Side-chain replacements in a minibinder against a Bacillaceae acylphosphatase

The binder covered a patch of acylphosphatase formed by a glycine-containing loop, the start of the helix that follows it, and a second loop bearing a proline and a phenylalanine. All structures and effects on binding described here were computed, and are best read as plausible estimates, since none was measured.

Target sequence: MKRLHVIVHGRVQGVGFRYYAQHEALKWDLTGWVKNNEDGTVELEAQGHEERIHLFIDKIRQGSPFSKVTHLDIQSIDPIPNEKTFRIIY

Starting binder (65 residues): MEELIKRLKKLLKYYEKNGYFSDKQNYEFAEAYMKLKKIKIKSKEAKKIIKKAKKLYKKIIKKLQ

Structure prediction before any mutation:
């Protein structure tokens, strides 16, 4: 069980990115959350099996159709027990 | 296939009237368009809607640049 904290840079707000991230996270059975930051970045935490997190990160780096991801700041953090969902924080 | 056509028709009509999509609608439009394009055997109506959706997709991309 692994958990990542990620800051997504680029043209990533207002283009459907959080919904894309949620869809991809659920596809790989990941839990966590995603939100828009006031500075224009997207912030997320994703938790699950290491292989599936890597597949998810590949999709985040690729970005949604209307987005342009320029880079990711990725940090490993401690897992959270009993997390069941991947939610969008508004 | 018919559900994707219905979704795209609704989204195209919305954009024609309003001139923009919400964050969620941007996701829904892109998803439905990409899924419909991937279907191997397309009805006449699907081909027509894909052509309209392609025009809008390019317009949105250009607007974001």
């Amino acid at each position: 069980m692994k958990r990542l904290h990620v800051i997504v840079h680029g043209r990533v707000q207002g283009v459907g990115f959080r919904y894309y991230a949620q869809h991809e996270a659920l596809k790989w059975d990941l839990t966590g959350w995603v939100k828009n930051n006031e500075d224009g970045t997207v912030e997320l935490e994703a938790q699950g099996h290491e292989e599936r997190i890597h597949l998810f990160i590949d999709k985040i780096r690729q970005g949604s159709p209307f987005s342009k991801v320029t880079h990711l700041d990725i940090q490993s953090i401690d897992p959270i027990p009993n997390e069941k969902t991947f939610r969008i924080i508004y | 296939m018919e559900e994707l056509i219905k979704r795209l028709k609704k989204l195209l009509k919305y954009y024609e009237k309003n001139g923009y999509f919400s964050d969620k609608q941007n996701y829904e439009f892109a998803e439905a368009y990409m899924k419909l394009k991937k279907i191997k055997i397309k009805s006449k109506e699907a081909k027509k809607i894909i052509k309209k959706a392609k025009k809008l997709y390019k317009k949105i991309i250009k607007k974001l640049q």

On the target, the first loop supplied R11, G14, V15 and G16, the helix ran through F17, R18, Y19, Y20 and H23, and the second loop supplied P65 and F66. The binder met this surface with its second helix (D23, K24, N26, Y27, F29 and A30) and its third (Y57, I60, I61 and L64). Each step made two replacements in the binder and was compared with the running best, initially the starting design.

Step 1. Replacing D with Y at position 23 and F with Q at position 29 was predicted to be severely damaging. Binder D23 had hydrogen-bonded to the backbone of target V15 and G16 and formed a salt bridge with R18, while binder F29 lay against target F66. The variant could not be placed reliably. Losing both a charged anchor and an aromatic contact was a plausible cause, and the starting design was kept.

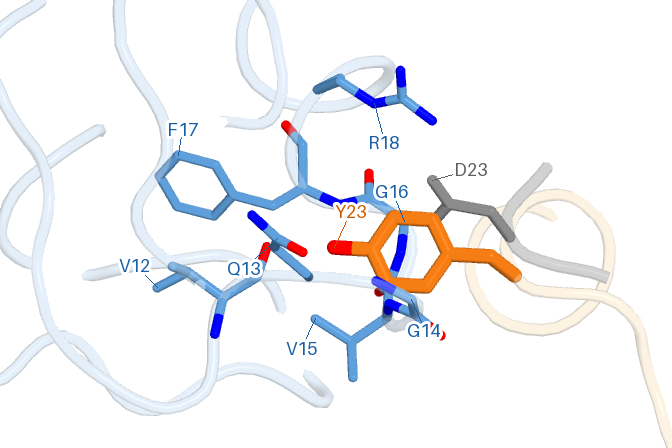
D to Y at position 23, overlaid on the earlier pose near target G14, V15, G16 and R18, with the old side chain gray, the new one orange and target residues blue. Each close-up shows one of several predicted models, with close polar atoms joined by dashes; a bond that most other predictions lack is treated as absent in the text.

Step 2. K to Y at position 24 and E to M at position 31 were together predicted to be advantageous. Like the lysine, the new tyrosine rested on target Y19, and its ring may have suited that aromatic neighbor better. Position 31 only grazed target H23 before and after. Binder D23 gained a backbone-to-backbone hydrogen bond with target G16, while binder L64 lost target V15. This variant became the running best.

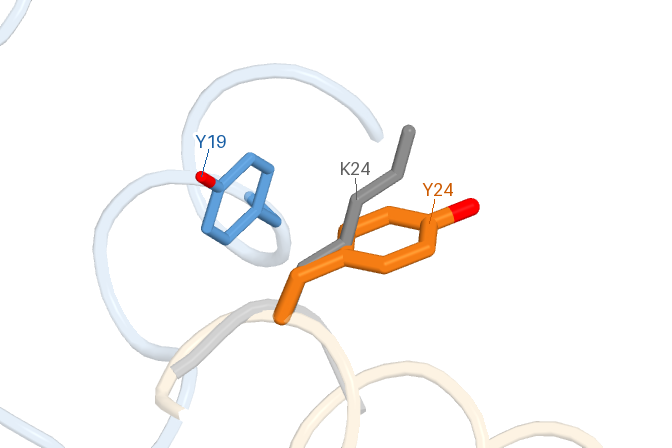
K to Y at position 24, beside target Y19.

Step 3. With Y to N at position 27 and F to M at position 29, predicted binding was greatly reduced. Binder Y27 had spanned target G16, Y19, Y20 and H23, a surface that a small amide was unlikely to cover, and methionine removed the ring facing target F66. No dependable binding arrangement emerged, and the pair was discarded.

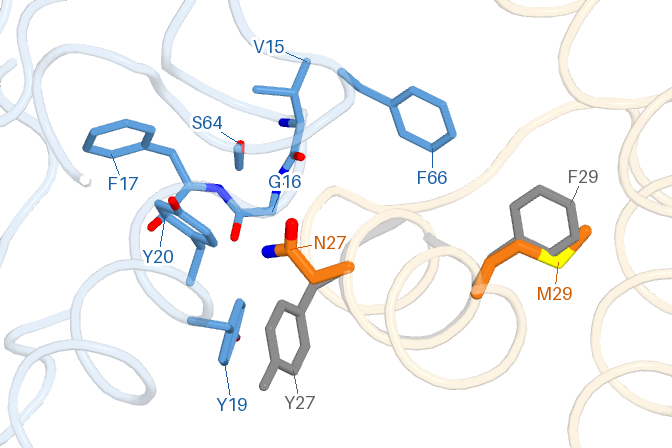
Y to N at position 27 and F to M at position 29, overlaid on the earlier pose near target G16, Y19, Y20 and F66.

Step 4. D to E at position 23, with M to N at position 31, was predicted to destabilize the complex strongly. Glutamate kept the salt bridge to target R18 but lost the hydrogen bond to the V15 backbone, and asparagine made no lasting contact. Binder N26 and L64 also lost hydrogen bonds to the target loop, despite gains elsewhere. The longer acid may have fitted this loop poorly even with the same charge. Neither replacement was kept.

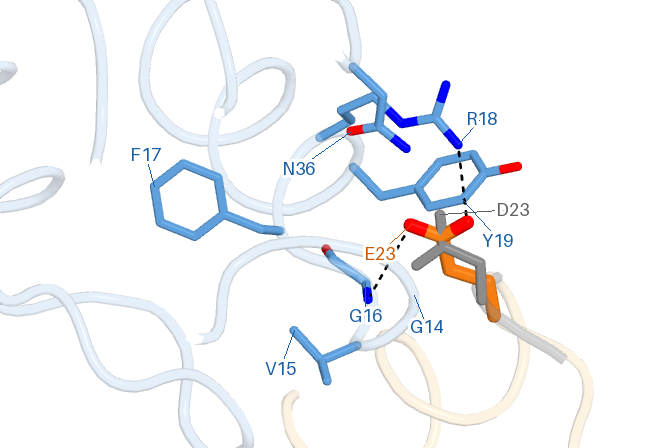
D to E at position 23, with target G14, V15, G16, R18 and Y19.

Step 5. N to M at position 26 and Y to F at position 57 were predicted to stabilize the complex. Methionine gave up the hydrogen bond to the target G14 backbone but still lay against V15 and F66, and phenylalanine kept the contacts with target P65 and F66. Binder L64 regained target V15, while binder D23 lost its extra backbone bond. Less polar side chains probably suited this hydrophobic patch, although their contributions could not be separated. Both were carried into the running best.

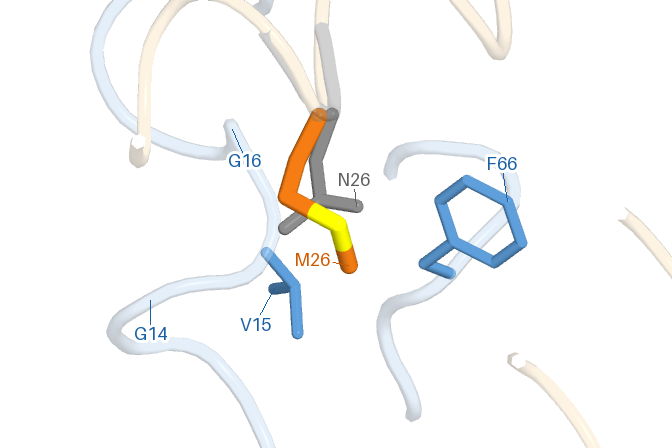
N to M at position 26, with target G14, V15, G16 and F66.

Step 6. M to Q at position 34 and I to L at position 41 were predicted to be very harmful. Glutamine still touched target P65, as methionine had, and position 41, in a binder loop, stayed clear of the target. Binder D23, I60 and L64 lost contact with target G14, F66 and V15, respectively. A polar amide may have suited the proline less well, but the local contacts did not explain so large an effect. The running best stood.

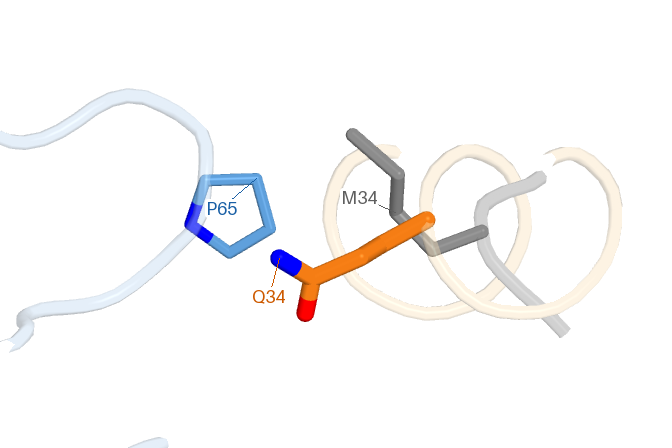
M to Q at position 34, beside target P65.

Step 7. For Y to F at position 24 and Y to H at position 27, predicted binding was sharply reduced. Both binder tyrosines had contacted target Y19, and the variant had no trustworthy position on the target. The first replacement removed only a hydroxyl, so the smaller, more polar ring at position 27 was the likelier, though unproven, cause. The pair was dropped.

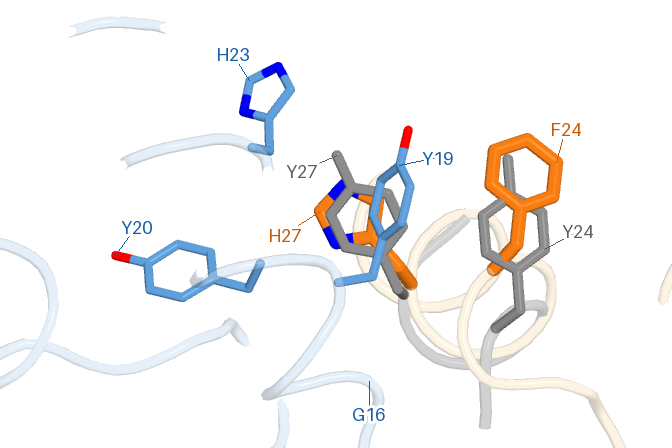
Y to H at position 27 and Y to F at position 24, with target G16, Y19, Y20 and H23.

Step 8. The combination of F to S at position 29 and L to D at position 64 was predicted to be highly damaging. Both original side chains had touched target F66, and the leucine also reached R11 and V15. The variant's placement was uncertain. Aspartate might in principle have paired with target R11, but a charge beside V15 and F66 was probably costly. Both replacements were rejected.

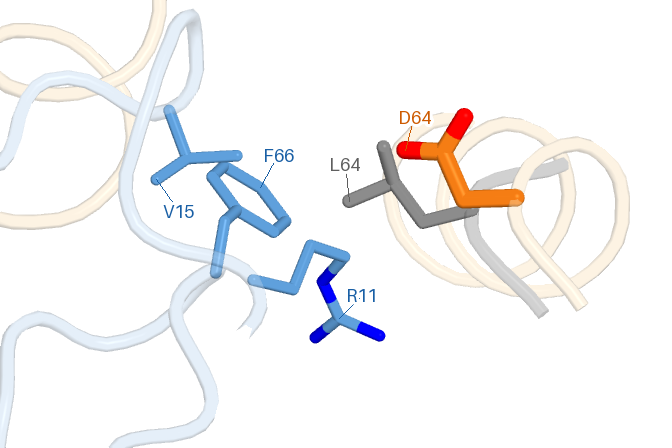
L to D at position 64, overlaid on the earlier pose near target R11, V15 and F66.

Step 9. A to R at position 30 and L to G at position 64 were predicted to destabilize the complex severely. Binder A30 had sat against target P65 and F66, presumably with little room for a long, charged side chain. Glycine removed the leucine's packing surface and tends to weaken helices. No convincing complex was obtained, and the running best was retained.

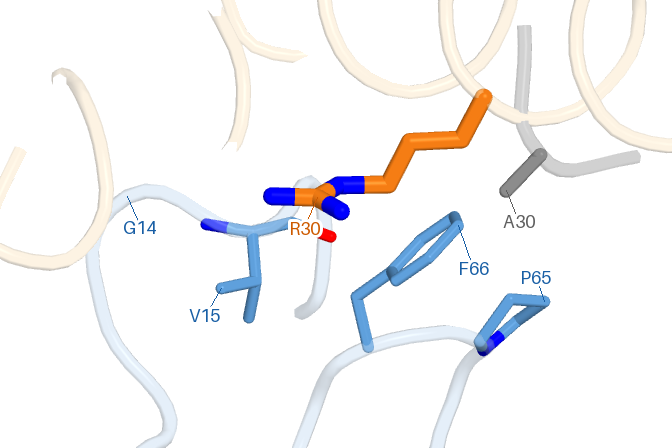
A to R at position 30, with target G14, V15, P65 and F66.

Step 10. Y to W at position 27 and F to W at position 29 were predicted to be strongly harmful. Each tryptophan touched the same target residues as its predecessor, but binder I60 lost target F66, and binder L64 lost target R11 and V15. The larger rings may have held the binder's third helix away from the surface. Neither was adopted.

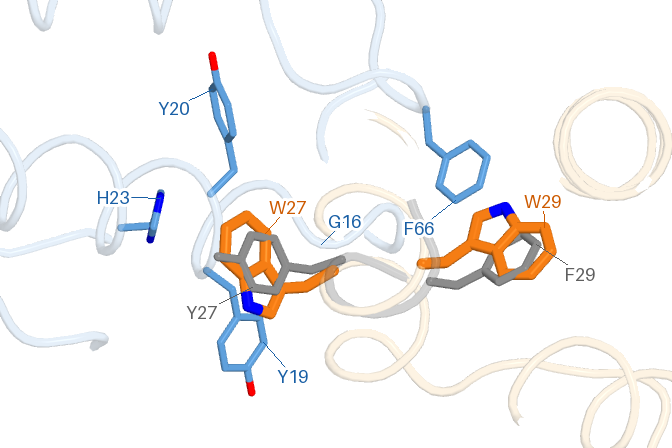
Tryptophan replacing Y27 and F29 of the binder, with target G16, Y19, Y20, H23 and F66.

Step 11. Predicted binding was reduced by Y to H at position 27 together with A to V at position 30. Histidine reached only target Y19, leaving G16, Y20 and H23, which suggested that it covered too little of the helix. Valine kept the contacts with target P65 and F66, but binder M34 lost target P65 and binder L64 lost target V15. The running best did not change.

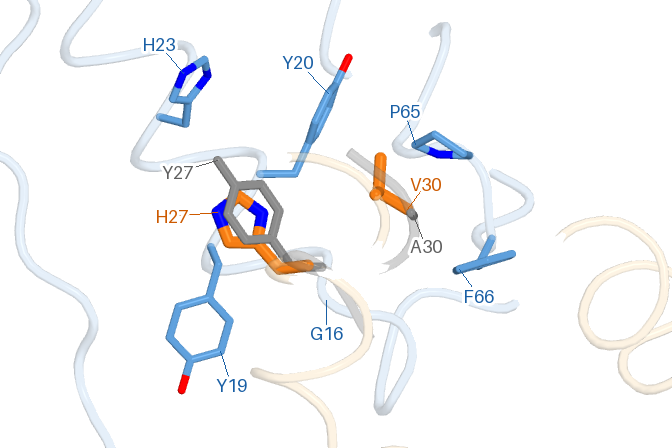
Y to H at position 27 and A to V at position 30, with target G16, Y19, Y20, H23, P65 and F66.

Step 12. Y to E at position 27, paired with L to V at position 64, was predicted to be very damaging. An acid replaced the ring that had lain on the target's aromatic helix face, and the shorter valine may not have reached target R11, V15 and F66 as leucine had. The binding geometry could not be established, and the variant was set aside.

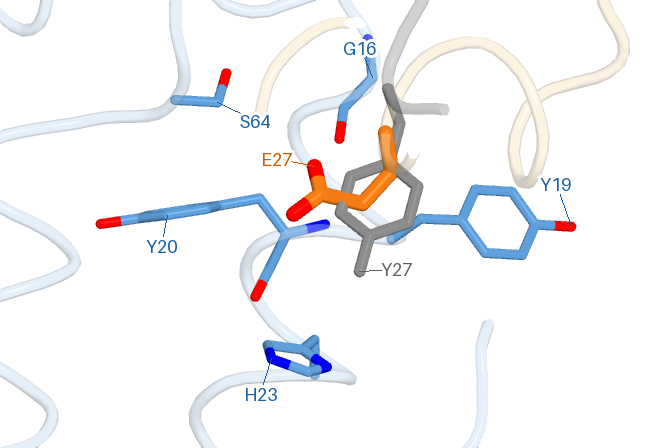
Y to E at position 27, with target G16, Y19, Y20 and H23.

Step 13. M to Y at position 34 and I to Y at position 60 were predicted to destabilize the complex markedly. Binder Y34 stayed on target P65, whereas binder Y60 traded packing on target F66 for a hydrogen bond to the G14 backbone. Binder Y33 gained target F66, but binder D23 lost target G14 and its bond to V15, and binder F57 lost target P65. The added bulk seemed to shift the interface, and the pair was not kept.

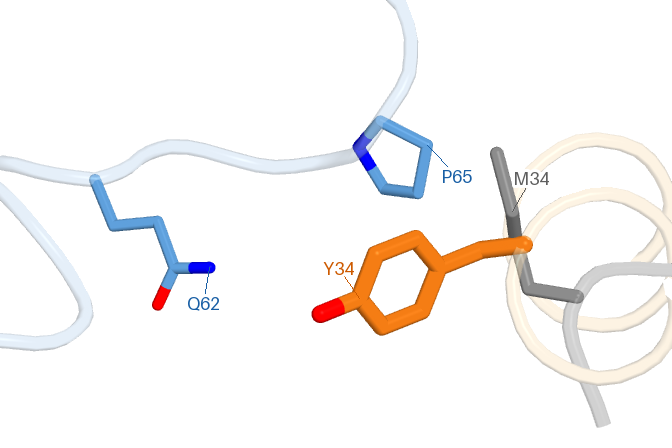
M to Y at position 34, with target Q62 and P65.

Step 14. With F to I at position 57 and L to N at position 64, predicted binding was much reduced. Isoleucine retained target F66 but not P65, and asparagine merely brushed target G14 and V15. Binder D23 also lost its hydrogen bonds to the backbone of target V15 and G16, suggesting that packing by the third helix helped to seat it. The running best remained in place.

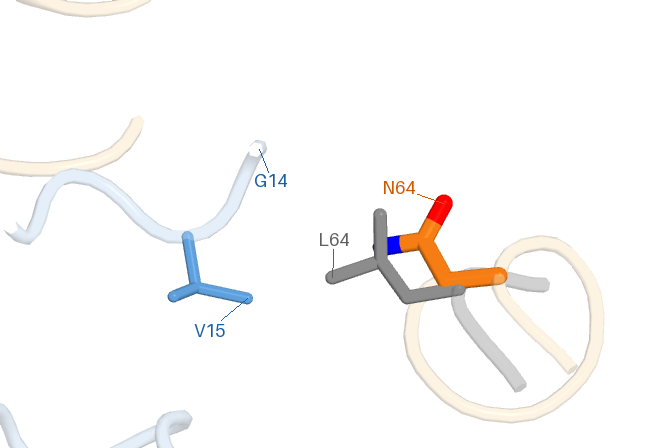
L to N at position 64, with the old binder overlaid on the new pose near target G14 and V15.

Step 15. F to Y at position 29 and L to D at position 64 were predicted to be severely harmful. As in step 8, no reliable complex was found, even though a ring was now retained at the position facing target F66. This pointed toward the aspartate, without clearing the added hydroxyl. Both were discarded.

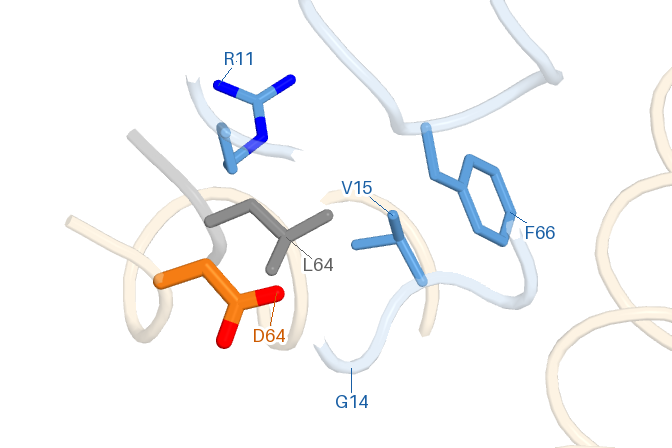
L to D at position 64, with target R11, G14, V15 and F66.

Step 16. M to N at position 26 and M to K at position 34 were predicted to be highly damaging. Asparagine restored the hydrogen bond to the target G14 backbone and still touched V15 and F66, while lysine remained on target P65. No contact was lost, so contacts alone did not explain the result. Polar groups against these nonpolar residues may have been unfavorable. The methionines were kept.

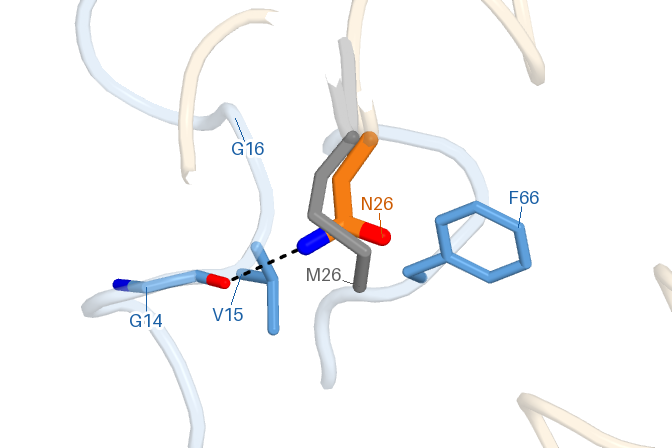
M to N at position 26, with target G14, V15, G16 and F66.

Step 17. Y to E at position 24 and M to Y at position 34 were predicted to destabilize the complex greatly. The new residues still touched target Y19 and P65, respectively. Binder M26, Y33 and L64 gained contacts, but binder D23 lost target G14 and its bonds to the V15 and G16 backbone. The partial resemblance to step 13 suggested that tyrosine at position 34 shifted the binder. The variant was rejected.

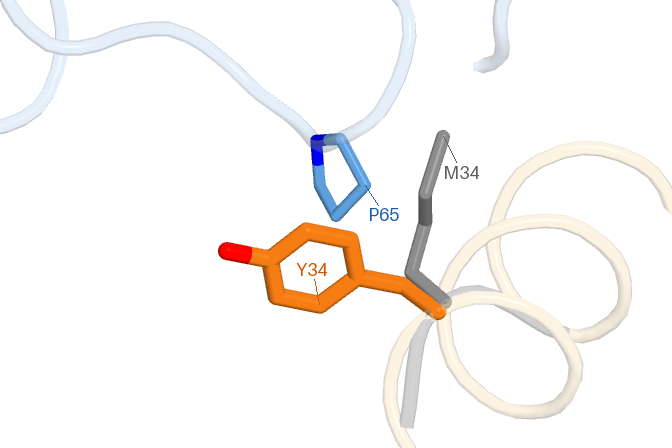
M to Y at position 34, with the old binder overlaid on the new pose near target P65.

The best design overall came from step 5 and differed from the start in carrying Y24, M26, M31 and F57. Its interface was modelled with confidence, and its predicted binding was greatly improved over that of the starting design.

Final binder: MEELIKRLKKLLKYYEKNGYFSDYQMYEFAMAYMKLKKIKIKSKEAKKIIKKAKKLFKKIIKKLQ

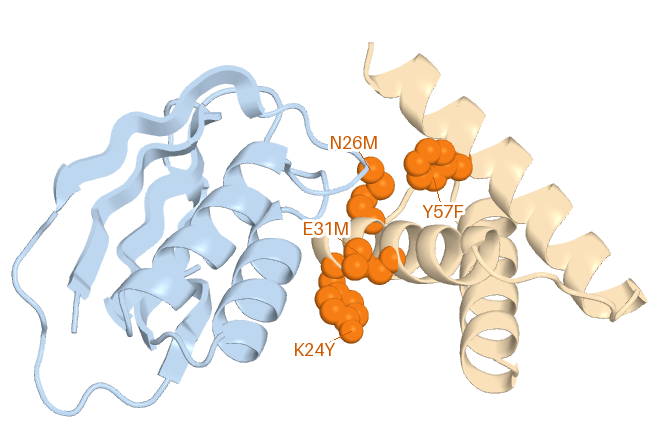
The whole final complex, with the target pale blue, the binder pale orange and the side chains that differ from the start as orange spheres.

Because replacements always came in pairs, preferences at single positions remained inferences. The predictions favored a short acid, D23, that bonded to the backbone of target V15 and G16 and paired with R18. Along the target helix they favored tyrosine at binder position 27, covering G16, Y19, Y20 and H23, with a second tyrosine at position 24 against Y19. Around target V15, P65 and F66 they favored a close-fitting nonpolar set of binder residues: M26, F29, a small A30, M34, F57, I60, I61 and L64. Binder M31 lay at the margin, with no clear role.

The predictions argued against lengthening or removing the acid at position 23, exchanging the tyrosine at position 27, placing polar or charged groups at positions 26, 34 or 64, and adding bulk at positions 29, 30, 34 or 60. On this surface, they favored well-matched hydrophobic packing around one charged anchor over additional hydrogen bonds.